User: The target is an archaeal rRNA small subunit methyltransferase F RNA-binding PUA-like domain-containing protein.

Target sequence: MKKYNFLNSREVKKLKEILVNSFGYGLKKDYAYLINENERVFIVNKDISRINLQNLLVDRMGLYFAEYKNTQVRLSKEGAQLLVREAKENNQKVENLVELSKEELKAYFTGQDLEKGIGGENRLVIICYKDEVIGCAKYKDGKILNFLPKIHRGEVILS

Starting minibinder: QSRVLREATFRLRFGGREYEATVRLEQDDDGRLEVAVDAPAELEERFGDRLHIALIQAFLSGDEPDDDAVLTNAANEELTILRQQ

Structure prediction before any mutation:
Amino acid sequence: MKKYNFLNSREVKKLKEILVNSFGYGLKKDYAYLINENERVFIVNKDISRINLQNLLVDRMGLYFAEYKNTQVRLSKEGAQLLVREAKENNQKVENLVELSKEELKAYFTGQDLEKGIGGENRLVIICYKDEVIGCAKYKDGKILNFLPKIHRGEVILS
Amino acid sequence: QSRVLREATFRLRFGGREYEATVRLEQDDDGRLEVAVDAPAELEERFGDRLHIALIQAFLSGDEPDDDAVLTNAANEELTILRQQ
Repeated sequence: MKKYNFLNSREVKKLKEILVNSFGYGLKKDYAYLINENERVFIVNKDISRINLQNLLVDRMGLYFAEYKNTQVRLSKEGAQLLVREAKENNQKVENLVELSKEELKAYFTGQDLEKGIGGENRLVIICYKDEVIGCAKYKDGKILNFLPKIHRGEVILS
Repeated sequence: QSRVLREATFRLRFGGREYEATVRLEQDDDGRLEVAVDAPAELEERFGDRLHIALIQAFLSGDEPDDDAVLTNAANEELTILRQQ
């Protein structure tokens, strides 16, 4: 048996504030947020108080959104994609987007940290290739640190 | 002292076999909401949290206007959450 807790409105507000601080944008659509014992946050559509709700336009699978630890929100790949997509739909800019070259993308998907001097303090970044969001990573001391799970390494086929 | 607000059983299909999962929504004395998912261990091993979140989404959504929901994992295996009747 696996348990998930709903974040209350104060907790959701705090999570959104952390996203604004990291990326200049917090999600505006009103989702329900669930957190498991491993501090992973999931999003589902917010209809828990209604009976016989119509759901024609609703995503039925939910979404793994982020890891929420130590006042940091590290987006999943899918969470970063959602954030960037919503911001674009609202004509708003997402900060700390970093474009990778083809060579950097290959190195990233083989599990390597990237030597990439983008300047500034240690921070979370969203890495992209040809406008496709690859995931969320950490920039530290001239490097983009690789958080790609081992199961996903080697999955990218460059065209 | 927690109270059960709602509970549902879902039928699942995988590899030509049927399985069951239960989802239970509870509220504690502080008003916090918790959802518990009890699903077959074989399916949890293959699909992980994706199975649980899909079940929770189906549970919260109530009636579905379309047919079954289908999950695919990294090995291209398919699991179906059967429509409630």

Advisor: All structures and binding effects here are predictions, so experiments might show something different.

User: What does L33Y do to the binder?

Advisor: Leu33, in strand 3, makes a backbone hydrogen bond with target Phe6 and rests against it. The predicted effect is neutral, so the starting design remains the current lead. Tyr33 keeps both interactions, though binder Glu34 stops packing against target Lys3. Backbone pairing probably depends little on this side chain.

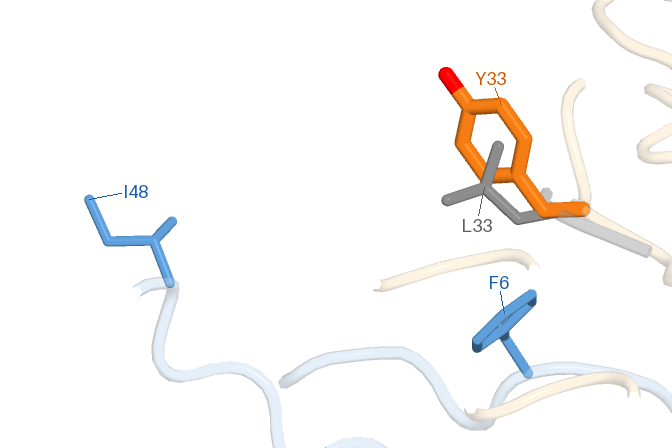
L33Y with target Phe6 and Ile48, showing the old side chain in gray, the new one in orange and target residues in blue. In every panel, a dashed line is a polar contact in that particular model; the text counts only contacts that most of the models share.

User: What about V37Y?

Advisor: Val37, also in strand 3, pairs its backbone with target Lys2. The predicted effect is strongly negative, and the mutant is dropped. No reliable bound arrangement emerges, so Tyr37's contacts are unknown. Its ring may be too bulky for the paired strands.

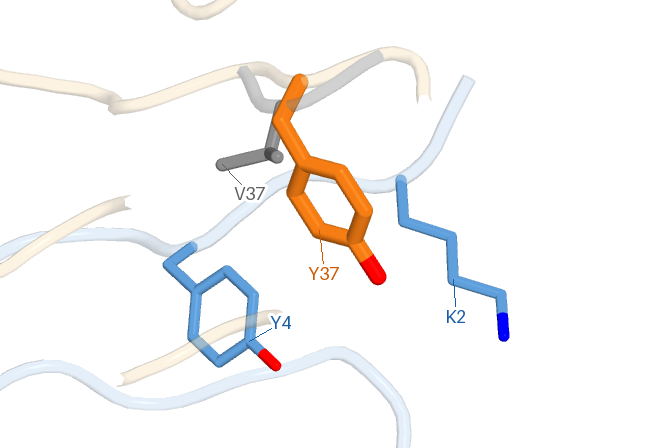
V37Y with target Lys2 and Tyr4.

User: How does R6V fare?

Advisor: Arg6, in binder strand 1, has no lasting contact with the target. This replacement has a strongly negative predicted effect and is discarded. Val6 makes no steady contact either, while binder Glu26 gains a salt bridge to target Lys3. The contacts do not explain the loss.

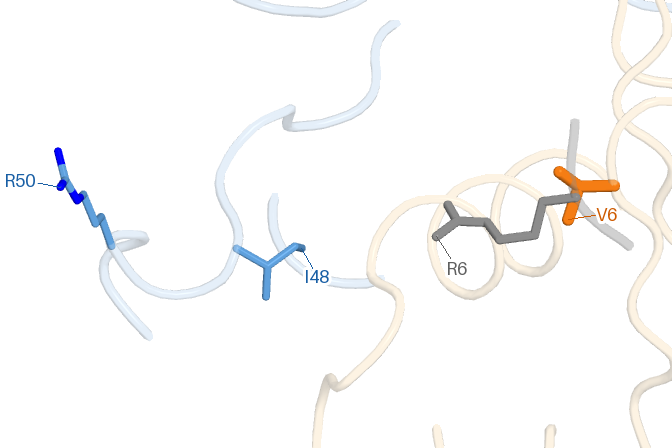
R6V with target Ile48 and Arg50.

User: And L33V+P65A?

Advisor: Leu33 pairs with and leans on target Phe6, while loop residue Pro65 has no regular target partner. The prediction is neutral, leaving the current lead in place. Val33 preserves both Phe6 interactions, Ala65 stays unengaged, and binder Gln57 picks up target Met61. Position 33 seems to accept hydrophobic side chains of several sizes.

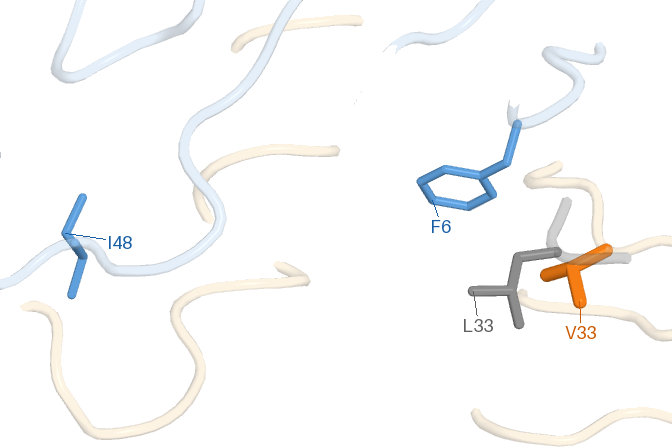
L33V with target Phe6 and Ile48.

User: What happens with D66P?

Advisor: Asp66, in a binder loop, only grazes target Arg60. The predicted effect is positive, and this mutant becomes the current lead. Pro66 sits against target Ile48, and binder Gln57 adds contact with target Met61. Proline's nonpolar ring plausibly suits isoleucine better than a carboxylate does, and it may also stiffen the loop.

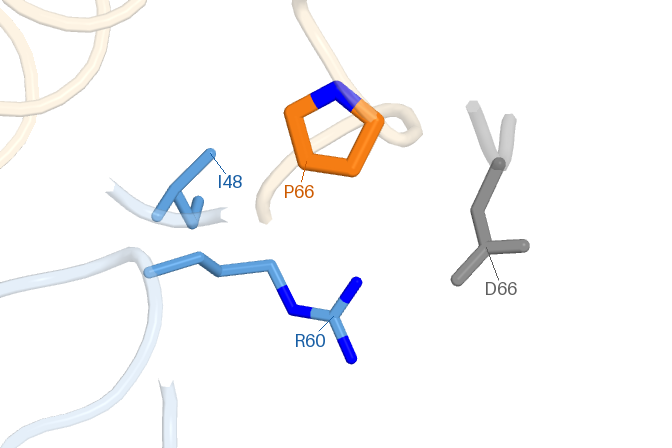
D66P with target Ile48 and Arg60.

User: What does A36V do?

Advisor: Ala36, in strand 3, lies against target Met1. The prediction is negative, so the current lead stands. Val36 touches target Met1 and Lys3, but binder Glu34 loses its salt bridge to that lysine. The extra packing may not repay that loss in this setting.

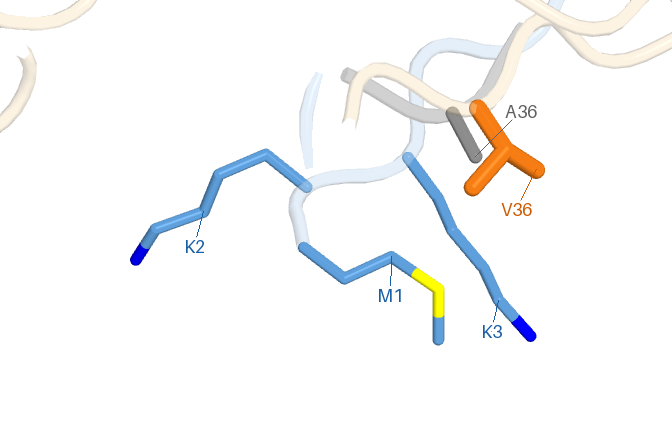
A36V with target Met1, Lys2 and Lys3.

User: How about R32M?

Advisor: Arg32, in strand 3, forms a salt bridge with target Glu11. A negative effect is predicted, and the replacement is not kept. Met32 finds no steady partner, and neighboring Leu33 loses both its hydrogen bond and its packing with target Phe6. Loosening this end of the strand may matter more than losing the charge.

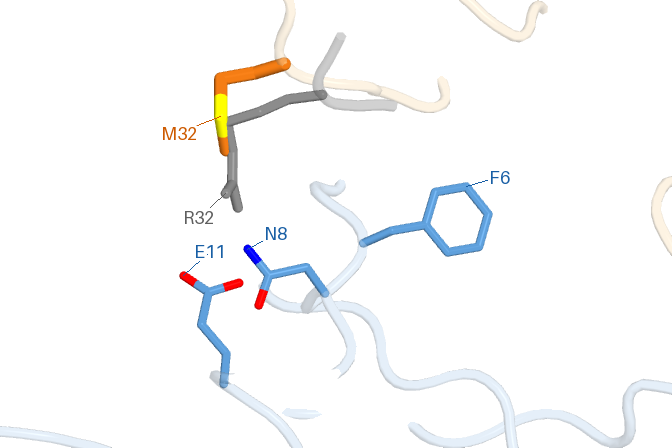
R32M with target Phe6, Asn8 and Glu11.

User: What comes of R24M+Q57R?

Advisor: Arg24, in strand 2, just brushes target Met1. Gln57, in helix 2, lies against target Val44, Arg60 and Met61 and hydrogen-bonds to the Asn45 backbone. The predicted effect is strongly negative, so neither replacement stays.

Met24 settles against target Met1. Arg57 keeps the old packing partners and adds target Ile48 and Asp59, but bonds to the Asp59 and Arg60 backbones instead of Asn45. Binder Ile56 gains target Leu34, while binder Ala54 loses target Met61. The longer arginine may shift the helix, although the two replacements cannot be judged separately.

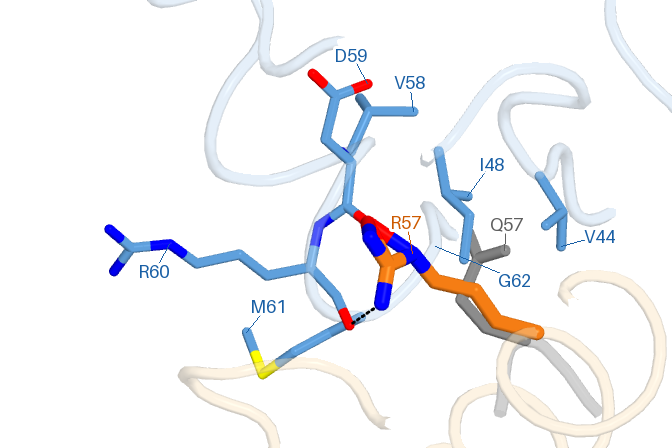
Q57R with target Val44, Ile48, Asp59, Arg60 and Met61.

User: And D67E?

Advisor: In the current lead, loop residue Asp67 has only a faint contact with target Arg60. Predicted binding is essentially unchanged, and Asp67 stays. Glu67 holds no steady contact, which suggests this position contributes little.

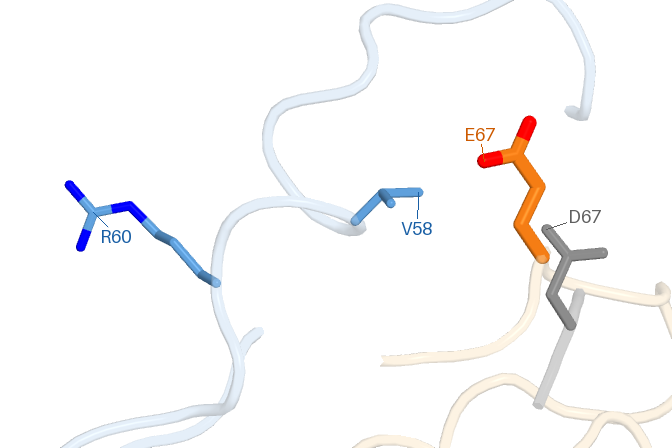
D67E with target Val58 and Arg60.

User: What about L25K+I53V?

Advisor: Leu25, in strand 2, skims target Phe6, and Ile53, in helix 2, nestles against target Tyr4, Phe42 and Gly62. Together the replacements are neutral in the prediction and are not adopted. Lys25 has no regular contact, and Val53 keeps Phe42 and Gly62 but loses Tyr4. Binder Gln57 gains a hydrogen bond to target Asn45, and binder Pro66 reaches target Leu53, perhaps offsetting the lost packing.

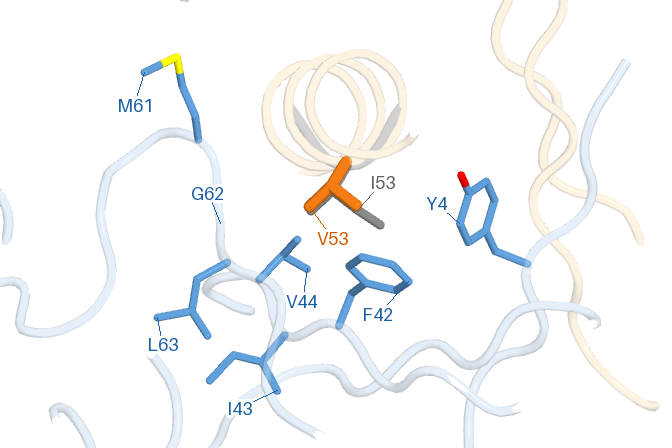
I53V with target Tyr4, Phe42, Gly62 and nearby residues.

User: How does V35A+A36V fare?

Advisor: In strand 3, Val35 pairs its backbone with target Tyr4 and touches Phe6, while Ala36 meets target Met1. The predicted effect is positive, making this mutant, which retains D66P, the current lead.

Ala35 keeps both interactions. Val36 again touches target Met1 and Lys3, and binder Glu34 again loses its salt bridge. In helix 2, Asp49 gains packing with target Tyr4, Ile56 reaches target Leu34, and Gln57 adds a hydrogen bond to target Asn45. Since A36V alone is negative, V35A makes the difference in this pairing, possibly because a smaller side chain lets the helix settle closer. Its effect without Val36 is unknown.

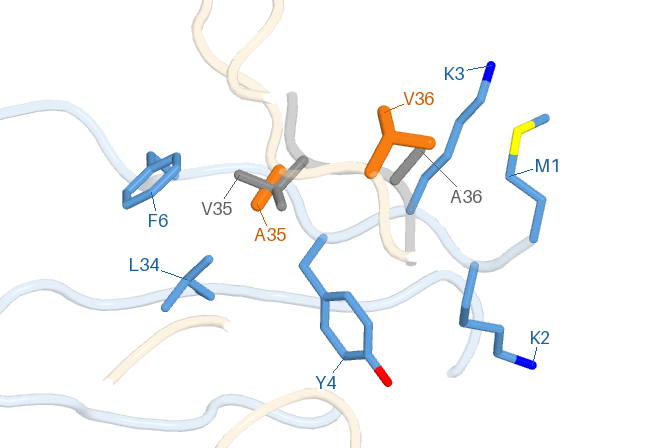
V35A+A36V with target Met1, Lys2, Lys3, Tyr4, Phe6 and Leu34.

User: What does E44M+L71Y do?

Advisor: Glu44, in helix 1, hardly reaches target Met1, and Leu71, in strand 4, rests on target Met61. The pair has a negative predicted effect and is set aside. Met44 has no steady contact, while Tyr71 lies against target Arg60 and Met61 and bonds to the Arg60 backbone. Binder Arg50 gains contact with Met61, but binder Ala69 loses it, and Gln57 gives up its added bond to target Asn45. The larger ring may disturb this patch, but either replacement could be responsible.

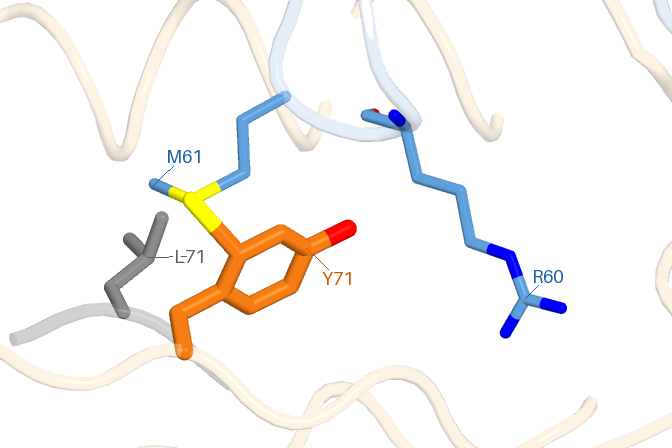
L71Y with target Arg60 and Met61.

User: And R32Y?

Advisor: Arg32 still forms its salt bridge with target Glu11. Here the predicted effect is neutral, and the current lead keeps arginine. Tyr32 only brushes target Asn8, Arg10 and Glu11, yet binder Leu33 holds on to target Phe6. Set beside R32M, this suggests the salt bridge is dispensable if the neighboring strand pairing survives.

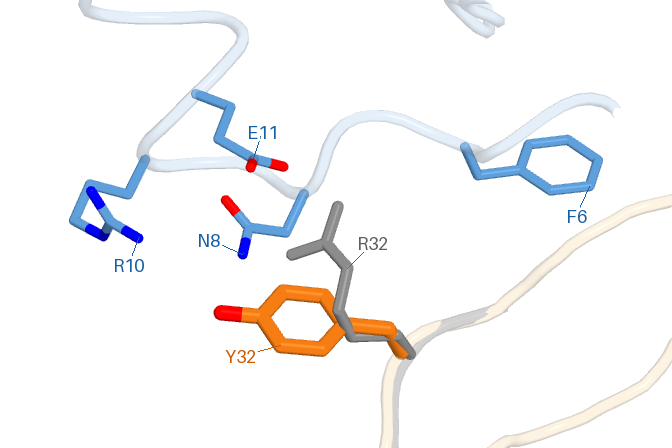
R32Y with target Phe6, Asn8, Arg10 and Glu11.

User: What happens with I56L?

Advisor: Ile56, in helix 2, fits against target Tyr4 and Leu34. The prediction is strongly negative, so isoleucine stays. Leu56 touches the same residues, but binder Asp49 loses its packing with target Tyr4, and binder Gln57 loses its added bond to target Asn45. As the two side chains are equal in size, the position of the branch probably matters for seating the helix.

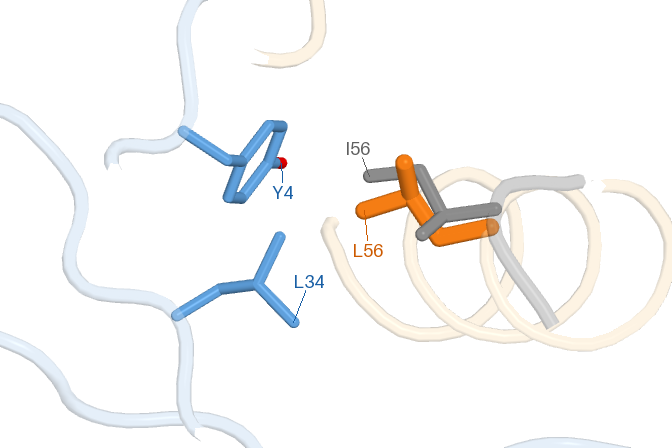
I56L with target Tyr4 and Leu34.

User: How about E34V+V37A?

Advisor: In strand 3, Glu34 lies along target Lys3, while Val37 pairs with the target Lys2 backbone and touches Tyr4. No appreciable change is predicted, and the current lead is retained. Val34 still meets Lys3, and Ala37 keeps the backbone bond but loses Tyr4. Binder Arg32 and Asp38 gain packing with target Asn5 and Met1, respectively, and binder Asp67 forms a salt bridge with target Arg60. Intact backbone pairing and these gains may cover the loss.

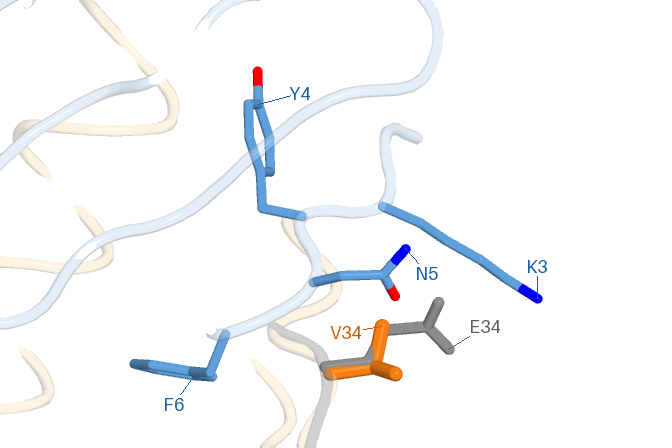
E34V with target Lys3, Tyr4, Asn5 and Phe6.

User: Which design is best overall, and what does this target want from a binder?

Advisor: The best is D66P+V35A+A36V, which is predicted to bind better than the start and has a confidently modelled interface.

Final sequence: QSRVLREATFRLRFGGREYEATVRLEQDDDGRLEAVVDAPAELEERFGDRLHIALIQAFLSGDEPPDDAVLTNAANEELTILRQQ

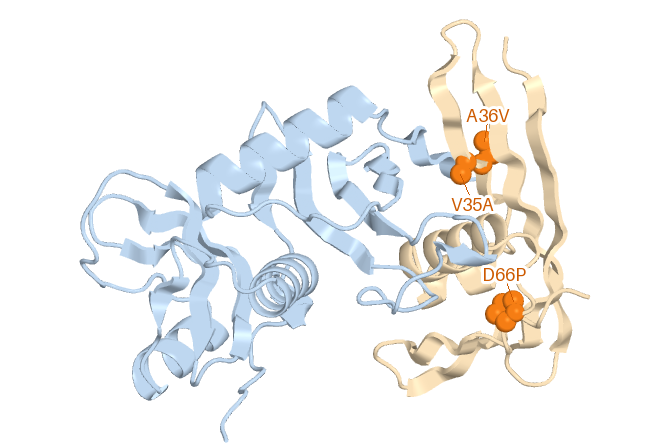
The final complex, with the target pale blue, the binder pale orange and the side chains changed by D66P+V35A+A36V as orange spheres.

The predictions favor a binder strand whose positions 33, 35 and 37 pair with the backbones of target Phe6, Tyr4 and Lys2. Position 33 accepts leucine, valine or tyrosine, alanine at 35 works with valine at 36, and 37 suits a small side chain. Position 32 takes arginine or tyrosine.

They also favor a closely fitted helix 2, with Asp49 and His52 hydrogen-bonding to target Tyr4, a branched nonpolar residue at 53 against target Phe42, isoleucine at 56 against target Tyr4 and Leu34, and glutamine at 57 bonding to target Asn45. Proline suits loop position 66, and leucine at 71 covers target Met61.

The predictions argue against tyrosine at 37, leucine at 56, methionine at 32, valine at 6 and A36V alone, as well as the pairs R24M+Q57R and E44M+L71Y. Extra contacts from a larger side chain do not by themselves mean better predicted binding.